# Substitutions in a minibinder against an SRPBCC family protein

Target, an SRPBCC family protein: MHTTPSLLAELDALPARWEAHGTLAAPATAVAALLLAVAEGRVGDDNLLVLARASAARQGAMTVVAGARADTYRAEYAGPVEPVEIQVDRARSCLAVQSWYAGVHTVTAGPEGTRVTHAVQRVLPDHPGFADGIAELGLRTRMARDLNKVLAVIADRLGC

Starting binder, 82 residues: SKKKELEKKLDKVKKELKKWKENPEKLKKALEEFVDAVKEDSDVDSSFKKFVASVLLFAANNVDESDDPELPDIIISLIKKL

Predicted structure:
Amino acid sequence: MHTTPSLLAELDALPARWEAHGTLAAPATAVAALLLAVAEGRVGDDNLLVLARASAARQGAMTVVAGARADTYRAEYAGPVEPVEIQVDRARSCLAVQSWYAGVHTVTAGPEGTRVTHAVQRVLPDHPGFADGIAELGLRTRMARDLNKVLAVIADRLGC
Amino acid sequence: SKKKELEKKLDKVKKELKKWKENPEKLKKALEEFVDAVKEDSDVDSSFKKFVASVLLFAANNVDESDDPELPDIIISLIKKL
Repeated sequence: MHTTPSLLAELDALPARWEAHGTLAAPATAVAALLLAVAEGRVGDDNLLVLARASAARQGAMTVVAGARADTYRAEYAGPVEPVEIQVDRARSCLAVQSWYAGVHTVTAGPEGTRVTHAVQRVLPDHPGFADGIAELGLRTRMARDLNKVLAVIADRLGC
Repeated sequence: SKKKELEKKLDKVKKELKKWKENPEKLKKALEEFVDAVKEDSDVDSSFKKFVASVLLFAANNVDESDDPELPDIIISLIKKL
């Protein structure tokens, strides 16, 4: 029987195709508490903020359920759509997500507050090379904008 | 063959994707030709057509209308052909 590596372990082994960055004038612990807040239930501003801001306009309602391992989750649509895999690593202050693309948000403390990085390692992981170029259309720009939206929500909640 | 023709159309799409902001009309035409080839290929089953439609929908959701106000709508119209 082969041991399947965790999502984060798989993504750690891959170079990022691109990265987006942002900073907040707030303690890294406060930022991580909001960014890594994953709880079962409907995806919204109270949990899994990354998906809430990324999916709100175009993807429909999603519900988070617990995964097979500690700190793993799935976000599921009401319908025959592929679920979103999620892994939280609180010790590393990072959140790994995989659906039509896979990437990692990382929270890092710095001299001016907090840096948040969104690295994307995979596009269309089940069908590499076939249509990943089509799936990639506009995705890099969207991911940067989605990160800005997430950071704006966090900044508002923290008063910075 | 039709498989090779489909791959050729996809390669054209990939080429135009790299330069799409410089000449978005070439990308739009390449996408149309790819979708037409998928639609007309008798060896393509319905599950493959649904997959192509899903990838196109994902792409339409990624494109910012401020970058090209027509591209998302064109992609949606192409999905309807499938």

The site centers on target residues 129–139, a stretch of loop and helix that includes Phe130, Ile134 and Leu137. Trp100, Tyr101, Arg58, Arg142 and Arg145 flank it. The binder approaches mainly through helices 1 and 3.

All structures and binding effects here are computed and would need to be confirmed by experiment. Each mutant is built on and compared with the baseline, the best design so far, which is initially the starting binder.

(1) N61H is predicted to diminish binding sharply. In the baseline, Asn61 of helix 3 packs against target Arg58 and hydrogen-bonds to it. The larger imidazole ring may fit this spot poorly, but the mutant has no reliable docking arrangement in which to check.

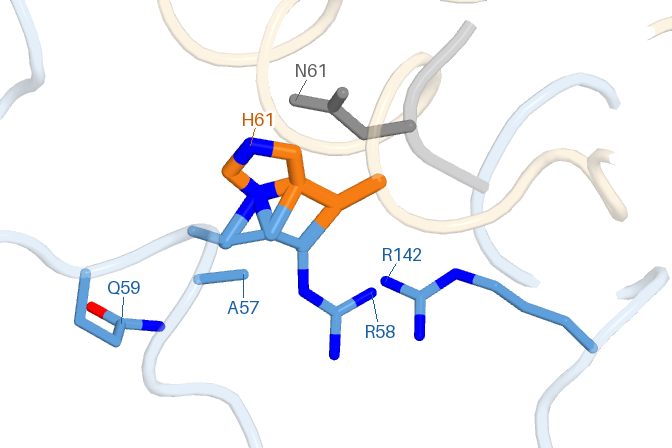
N61H near target Arg58, Gln59 and Arg142, with the old side chain gray, the new one orange and target residues blue. Dashes in these pictures mark polar contacts in a single prediction; only those that persist from model to model count as bonds in the text.

(2) F34T/F48V is predicted to be strongly deleterious. Phe34 in helix 2 only grazes target Ile134, while Phe48 in helix 3 rests against target Phe130. Removing two aromatic rings could cost both interface packing and support for the binder's core. The complex becomes uncertain, and the two effects cannot be separated.

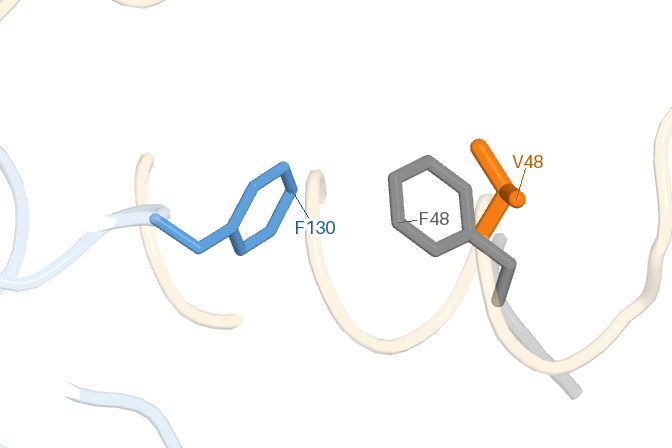
F48V beside target Phe130, with the mutant overlaid on the baseline pose.

(3) With S54D/F58Y, predicted binding is greatly reduced. Both helix 3 positions originally touch target Trp100, and Phe58 also meets Tyr101, Ala135 and Leu139. No dependable complex emerges. Either the new charge or a hydroxyl pushed into this largely nonpolar pocket could be responsible.

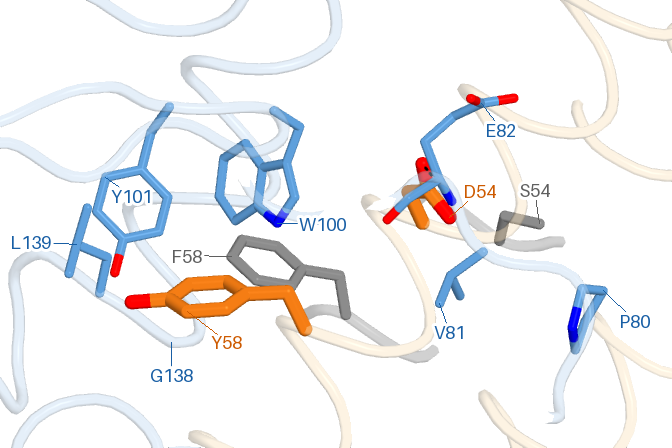
S54D/F58Y with target Pro80, Trp100, Tyr101 and Leu139.

(4) F48L/N61K/I75K is far inferior by the score, and its placement is unresolved. It removes the ring that meets target Phe130 and puts a positive charge beside target Arg58. It also adds a charge in helix 4, where Ile75 brushes target Leu137. Each is a plausible liability.

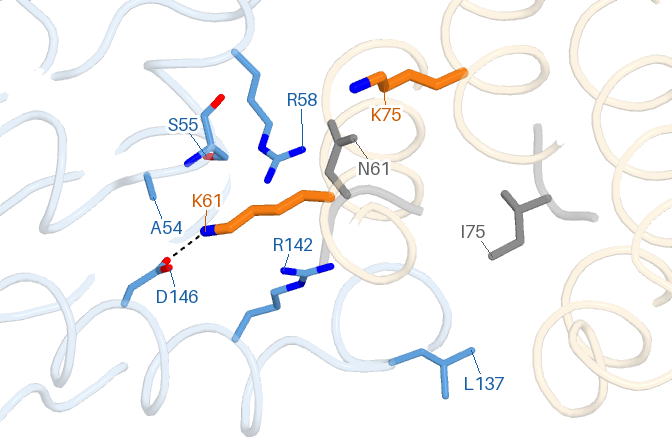
N61K/I75K with target Arg58, Leu137 and Arg142.

(5) N62D/S66T is predicted to diminish binding. Asn62 in helix 3 lies against target Gly138, Leu139 and Arg142, and hydrogen-bonds to Arg142 and the Ala135 backbone. Loop residue Ser66 has no persistent target contact. Aspartate cannot donate a hydrogen bond to a backbone carbonyl, a likely cost, although the mutant's binding mode is uncertain and Thr66 may contribute.

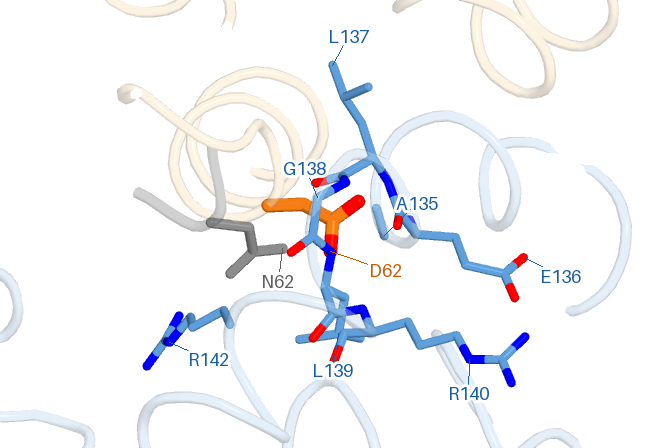
N62D near target Ala135, Gly138, Leu139 and Arg142, overlaid on the baseline pose.

(6) V55P is predicted to be highly deleterious. Val55 nestles among target Trp100, Ala131, Ile134 and Ala135. Proline lacks the backbone NH needed within a helix, so it probably distorts helix 3 at the center of the interface. No trustworthy arrangement is found.

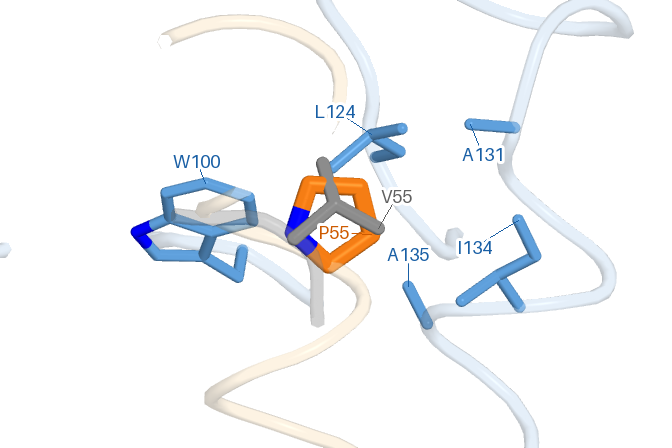
V55P among target Trp100, Ala131, Ile134 and Ala135, overlaid on the baseline pose.

(7) Predicted binding is reduced for V55I/N61S. Isoleucine adds a carbon within the target pocket that holds Val55, and serine shortens the side chain that reaches target Arg58. Crowding or a lost hydrogen bond could explain the result, but the docking is too uncertain to tell.

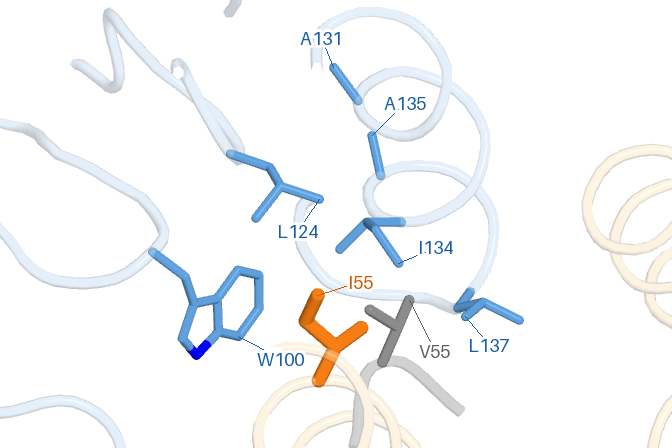
V55I with target Trp100, Ala131, Ile134 and Ala135.

(8) A59V is inferior by the score. Ala59 in helix 3 fits against target Ile134 and Leu137, whereas Val59 holds no lasting target contact and the binder shifts. Binder Val13, Leu17 and Trp20 lose their respective contacts with target Ile134, Gly133 and Leu137. New ones form, including binder Lys18 with target Leu137, but apparently do not compensate. The branched side chain seems too bulky for this space.

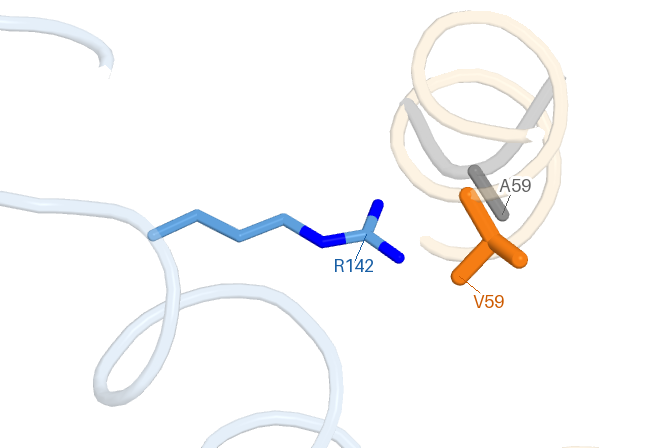
A59V with target Arg142, showing the old binder overlaid on the new pose.

(9) K14Q/L17A/D64L is predicted to diminish binding severely and gives no credible complex. In helix 1, Lys14 originally hydrogen-bonds to the target Gly129 backbone, and Leu17 covers target Gly133, Ile134 and Leu137. Asp64 in helix 3 forms a salt bridge with target Arg145. Alanine covers less nonpolar surface and leucine cannot pair with a charge, but no single substitution can be blamed.

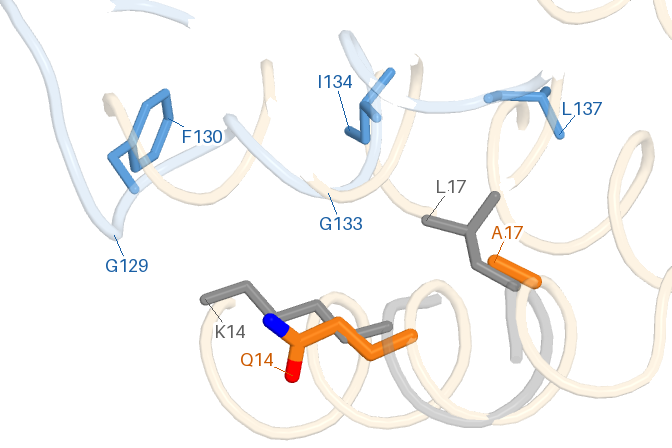
K14Q/L17A near target Gly129, Gly133, Ile134 and Leu137, overlaid on the baseline pose.

(10) L17I/I74N is predicted to boost binding and becomes the baseline. Ile17 keeps leucine's contacts with target Gly133, Ile134 and Leu137, preserving the nonpolar cover. Position 74 in helix 4 has no regular target contact before or after. The contacts therefore do not explain the gain.

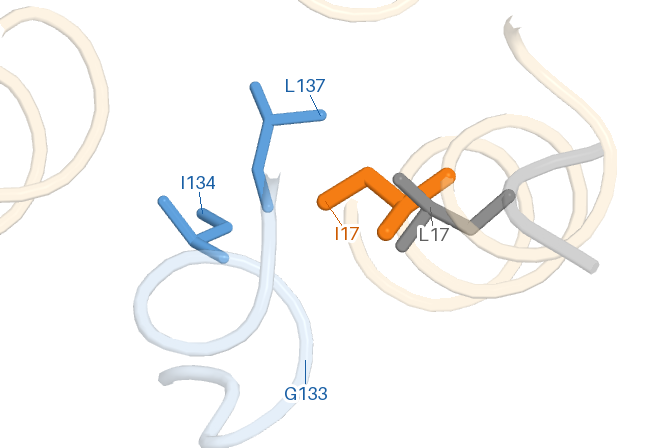
L17I against target Gly133, Ile134 and Leu137.

(11) W20N/K21Q/S54D is predicted to be beneficial, and all three substitutions are carried forward. Asn20 in helix 1 gives up tryptophan's contact with target Leu137, loop position 21 stays clear of the target, and Asp54 still touches target Trp100. The salt bridge to target Arg145 passes from binder Asp64 to Glu65, and binder Phe51 gains target Ala131. The source of the benefit is not isolated. However, Asp54 is tolerated here, which casts suspicion on F58Y in mutant 3.

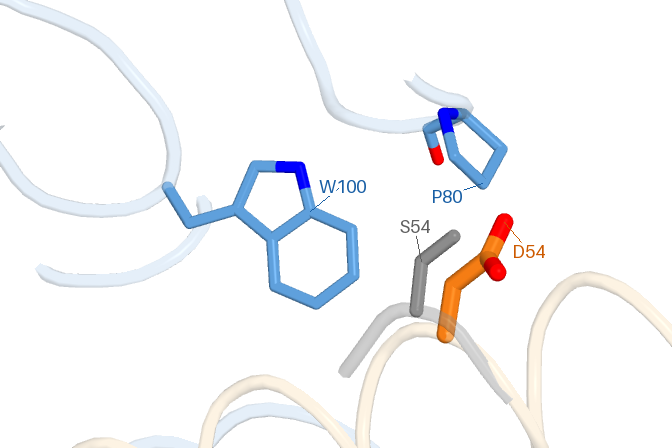
S54D beside target Pro80 and Trp100.

(12) F51N/F58R is predicted to be deleterious. In helix 3, Phe51 lies against target His127, Phe130 and Ala131, but Asn51 merely skims Pro128. Arg58 of the binder keeps target Trp100 and loses Tyr101, Ala135 and Leu139. Binder Asp54 and Val55 also leave that tryptophan. The polar replacements appear to fill these nonpolar surfaces poorly, despite some new contacts elsewhere.

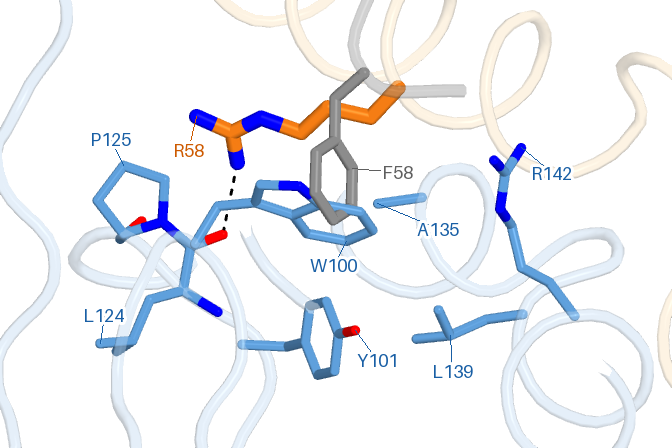
F58R with target Trp100, Tyr101, Ala135 and Leu139.

(13) Predicted binding is much reduced with K50I/L56I/I76W. In the baseline, Leu56 of helix 3 contacts target Ile134, while Lys50 and Ile76 only graze target Pro80 and Arg58, respectively. Two β-branched residues in helix 3 and a bulky ring in helix 4 might disturb the binder's own packing. Without a reliable complex, the cause remains open.

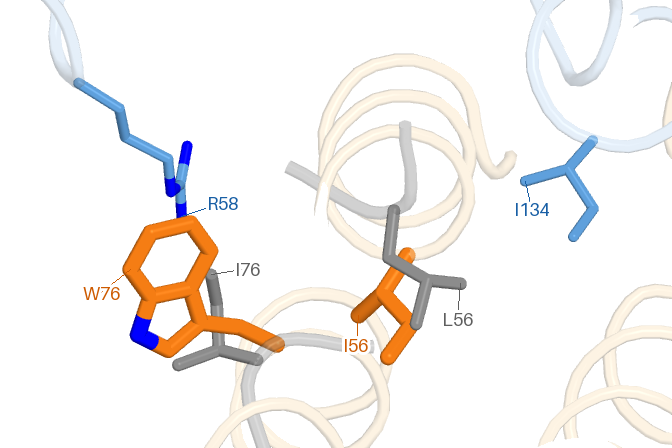
L56I/I76W with target Ile134 and Arg58, overlaid on the baseline pose.

(14) L56M/E65D is predicted to be about neutral, so the baseline stands. Met56 touches target Ile134 more lightly than leucine does. In the loop after helix 3, the shorter Asp65 keeps the salt bridge to target Arg145 but loses the one to Lys149. Binder Gln21 gains target Leu137, so the lost contacts may be minor or offset.

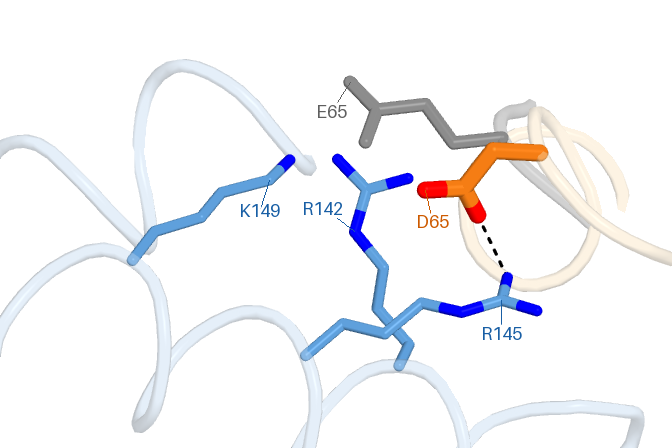
E65D near target Arg142, Arg145 and Lys149.

(15) N61I/S66A is far inferior by the score. In this baseline Asn61 only brushes target Ala56, Arg58, Gln59 and Arg142, and Ile61 brushes Arg58 and Val81. Position 66 remains away from the target. The clearer losses lie elsewhere: binder Phe58 leaves target Leu139, Asn62 loses its bond to the target Ala135 backbone, and Leu10 leaves target Ile134. Isoleucine may unsettle the seating of helix 3, though Ala66 could share responsibility.

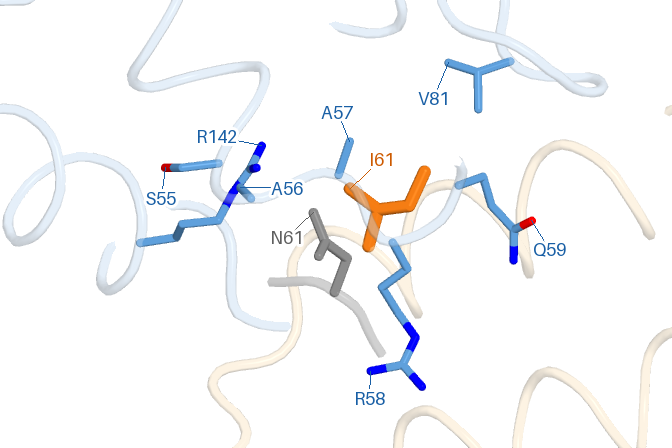
N61I near target Ala56, Arg58, Gln59, Val81 and Arg142.

(16) I17A/E65D is predicted to diminish binding greatly, leaving the binder's position undetermined. Ile17 covers target Gly133 and Leu137, and Glu65 pairs with target Arg145 and Lys149. Because E65D is tolerated in mutant 14, the lost bulk at position 17 is the likelier cause, consistent with mutant 9.

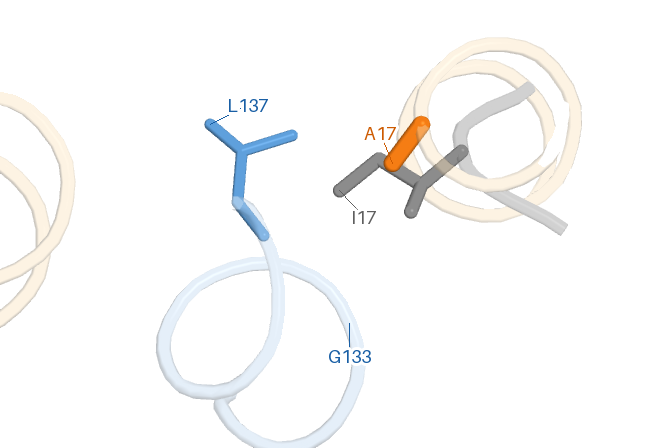
I17A beside target Gly133 and Leu137.

(17) With K14Q, predicted binding is improved, and the substitution is kept. Lys14 in this baseline touches target Gly133 and forms a salt bridge with Asp132. Gln14 gives up that bridge, packs against Phe130 and Gly133, and hydrogen-bonds to the Gly133 backbone. Binder Glu7 and Asp11 also reach target Phe130, while Ile17 trades target Leu137 for Ile134. The neutral amide seems to seat helix 1 more favorably, suggesting that the other substitutions account for the decline in mutant 9.

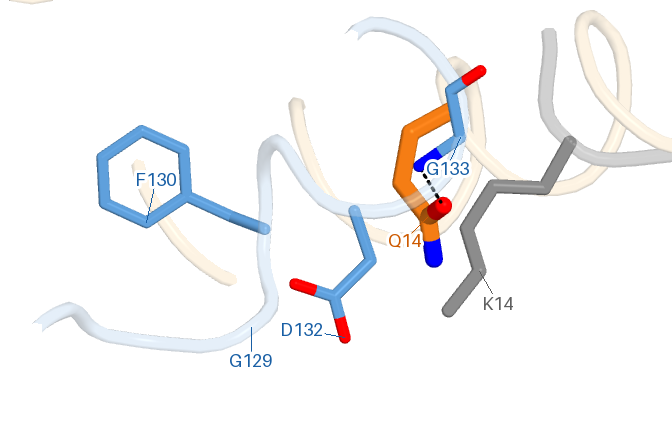
K14Q with target Gly129, Phe130, Asp132 and Gly133.

The best design is mutant 17, which differs from the start by K14Q/L17I/W20N/K21Q/S54D/I74N. Its predicted binding is greatly improved over the start, and its interface is modelled with confidence.

Final binder: SKKKELEKKLDKVQKEIKKNQENPEKLKKALEEFVDAVKEDSDVDSSFKKFVADVLLFAANNVDESDDPELPDNIISLIKKL

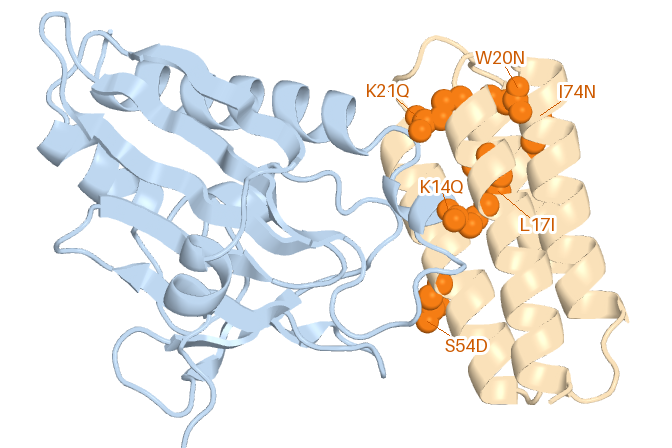
The final complex, with the target pale blue, the binder pale orange and side chains that differ from the start as orange spheres.

Against this target, the predictions favor a closely fitted nonpolar face on helix 3. Binder Phe48 and Phe51 meet target Phe130, and Phe58 lies among target Trp100, Tyr101, Ala135 and Leu139. Compact Val55 and Ala59 fit against target Ile134. On helix 1, the preference is for a substantial aliphatic residue such as isoleucine at position 17 and glutamine at 14.

Around this face, the predictions favor Asn62 for hydrogen bonds to the target backbone and Arg142, Asn61 near target Arg58, and an acidic residue at 65 facing target Arg145. Polar residues are accepted at binder positions 20, 54 and 74. They argue against proline at 55, valine at 59 and alanine at 17, and against replacing Asn61, Asn62 or the interface phenylalanines. Only the warnings about proline at 55, valine at 59 and histidine at 61 rest on single substitutions; the rest are inferred from combinations.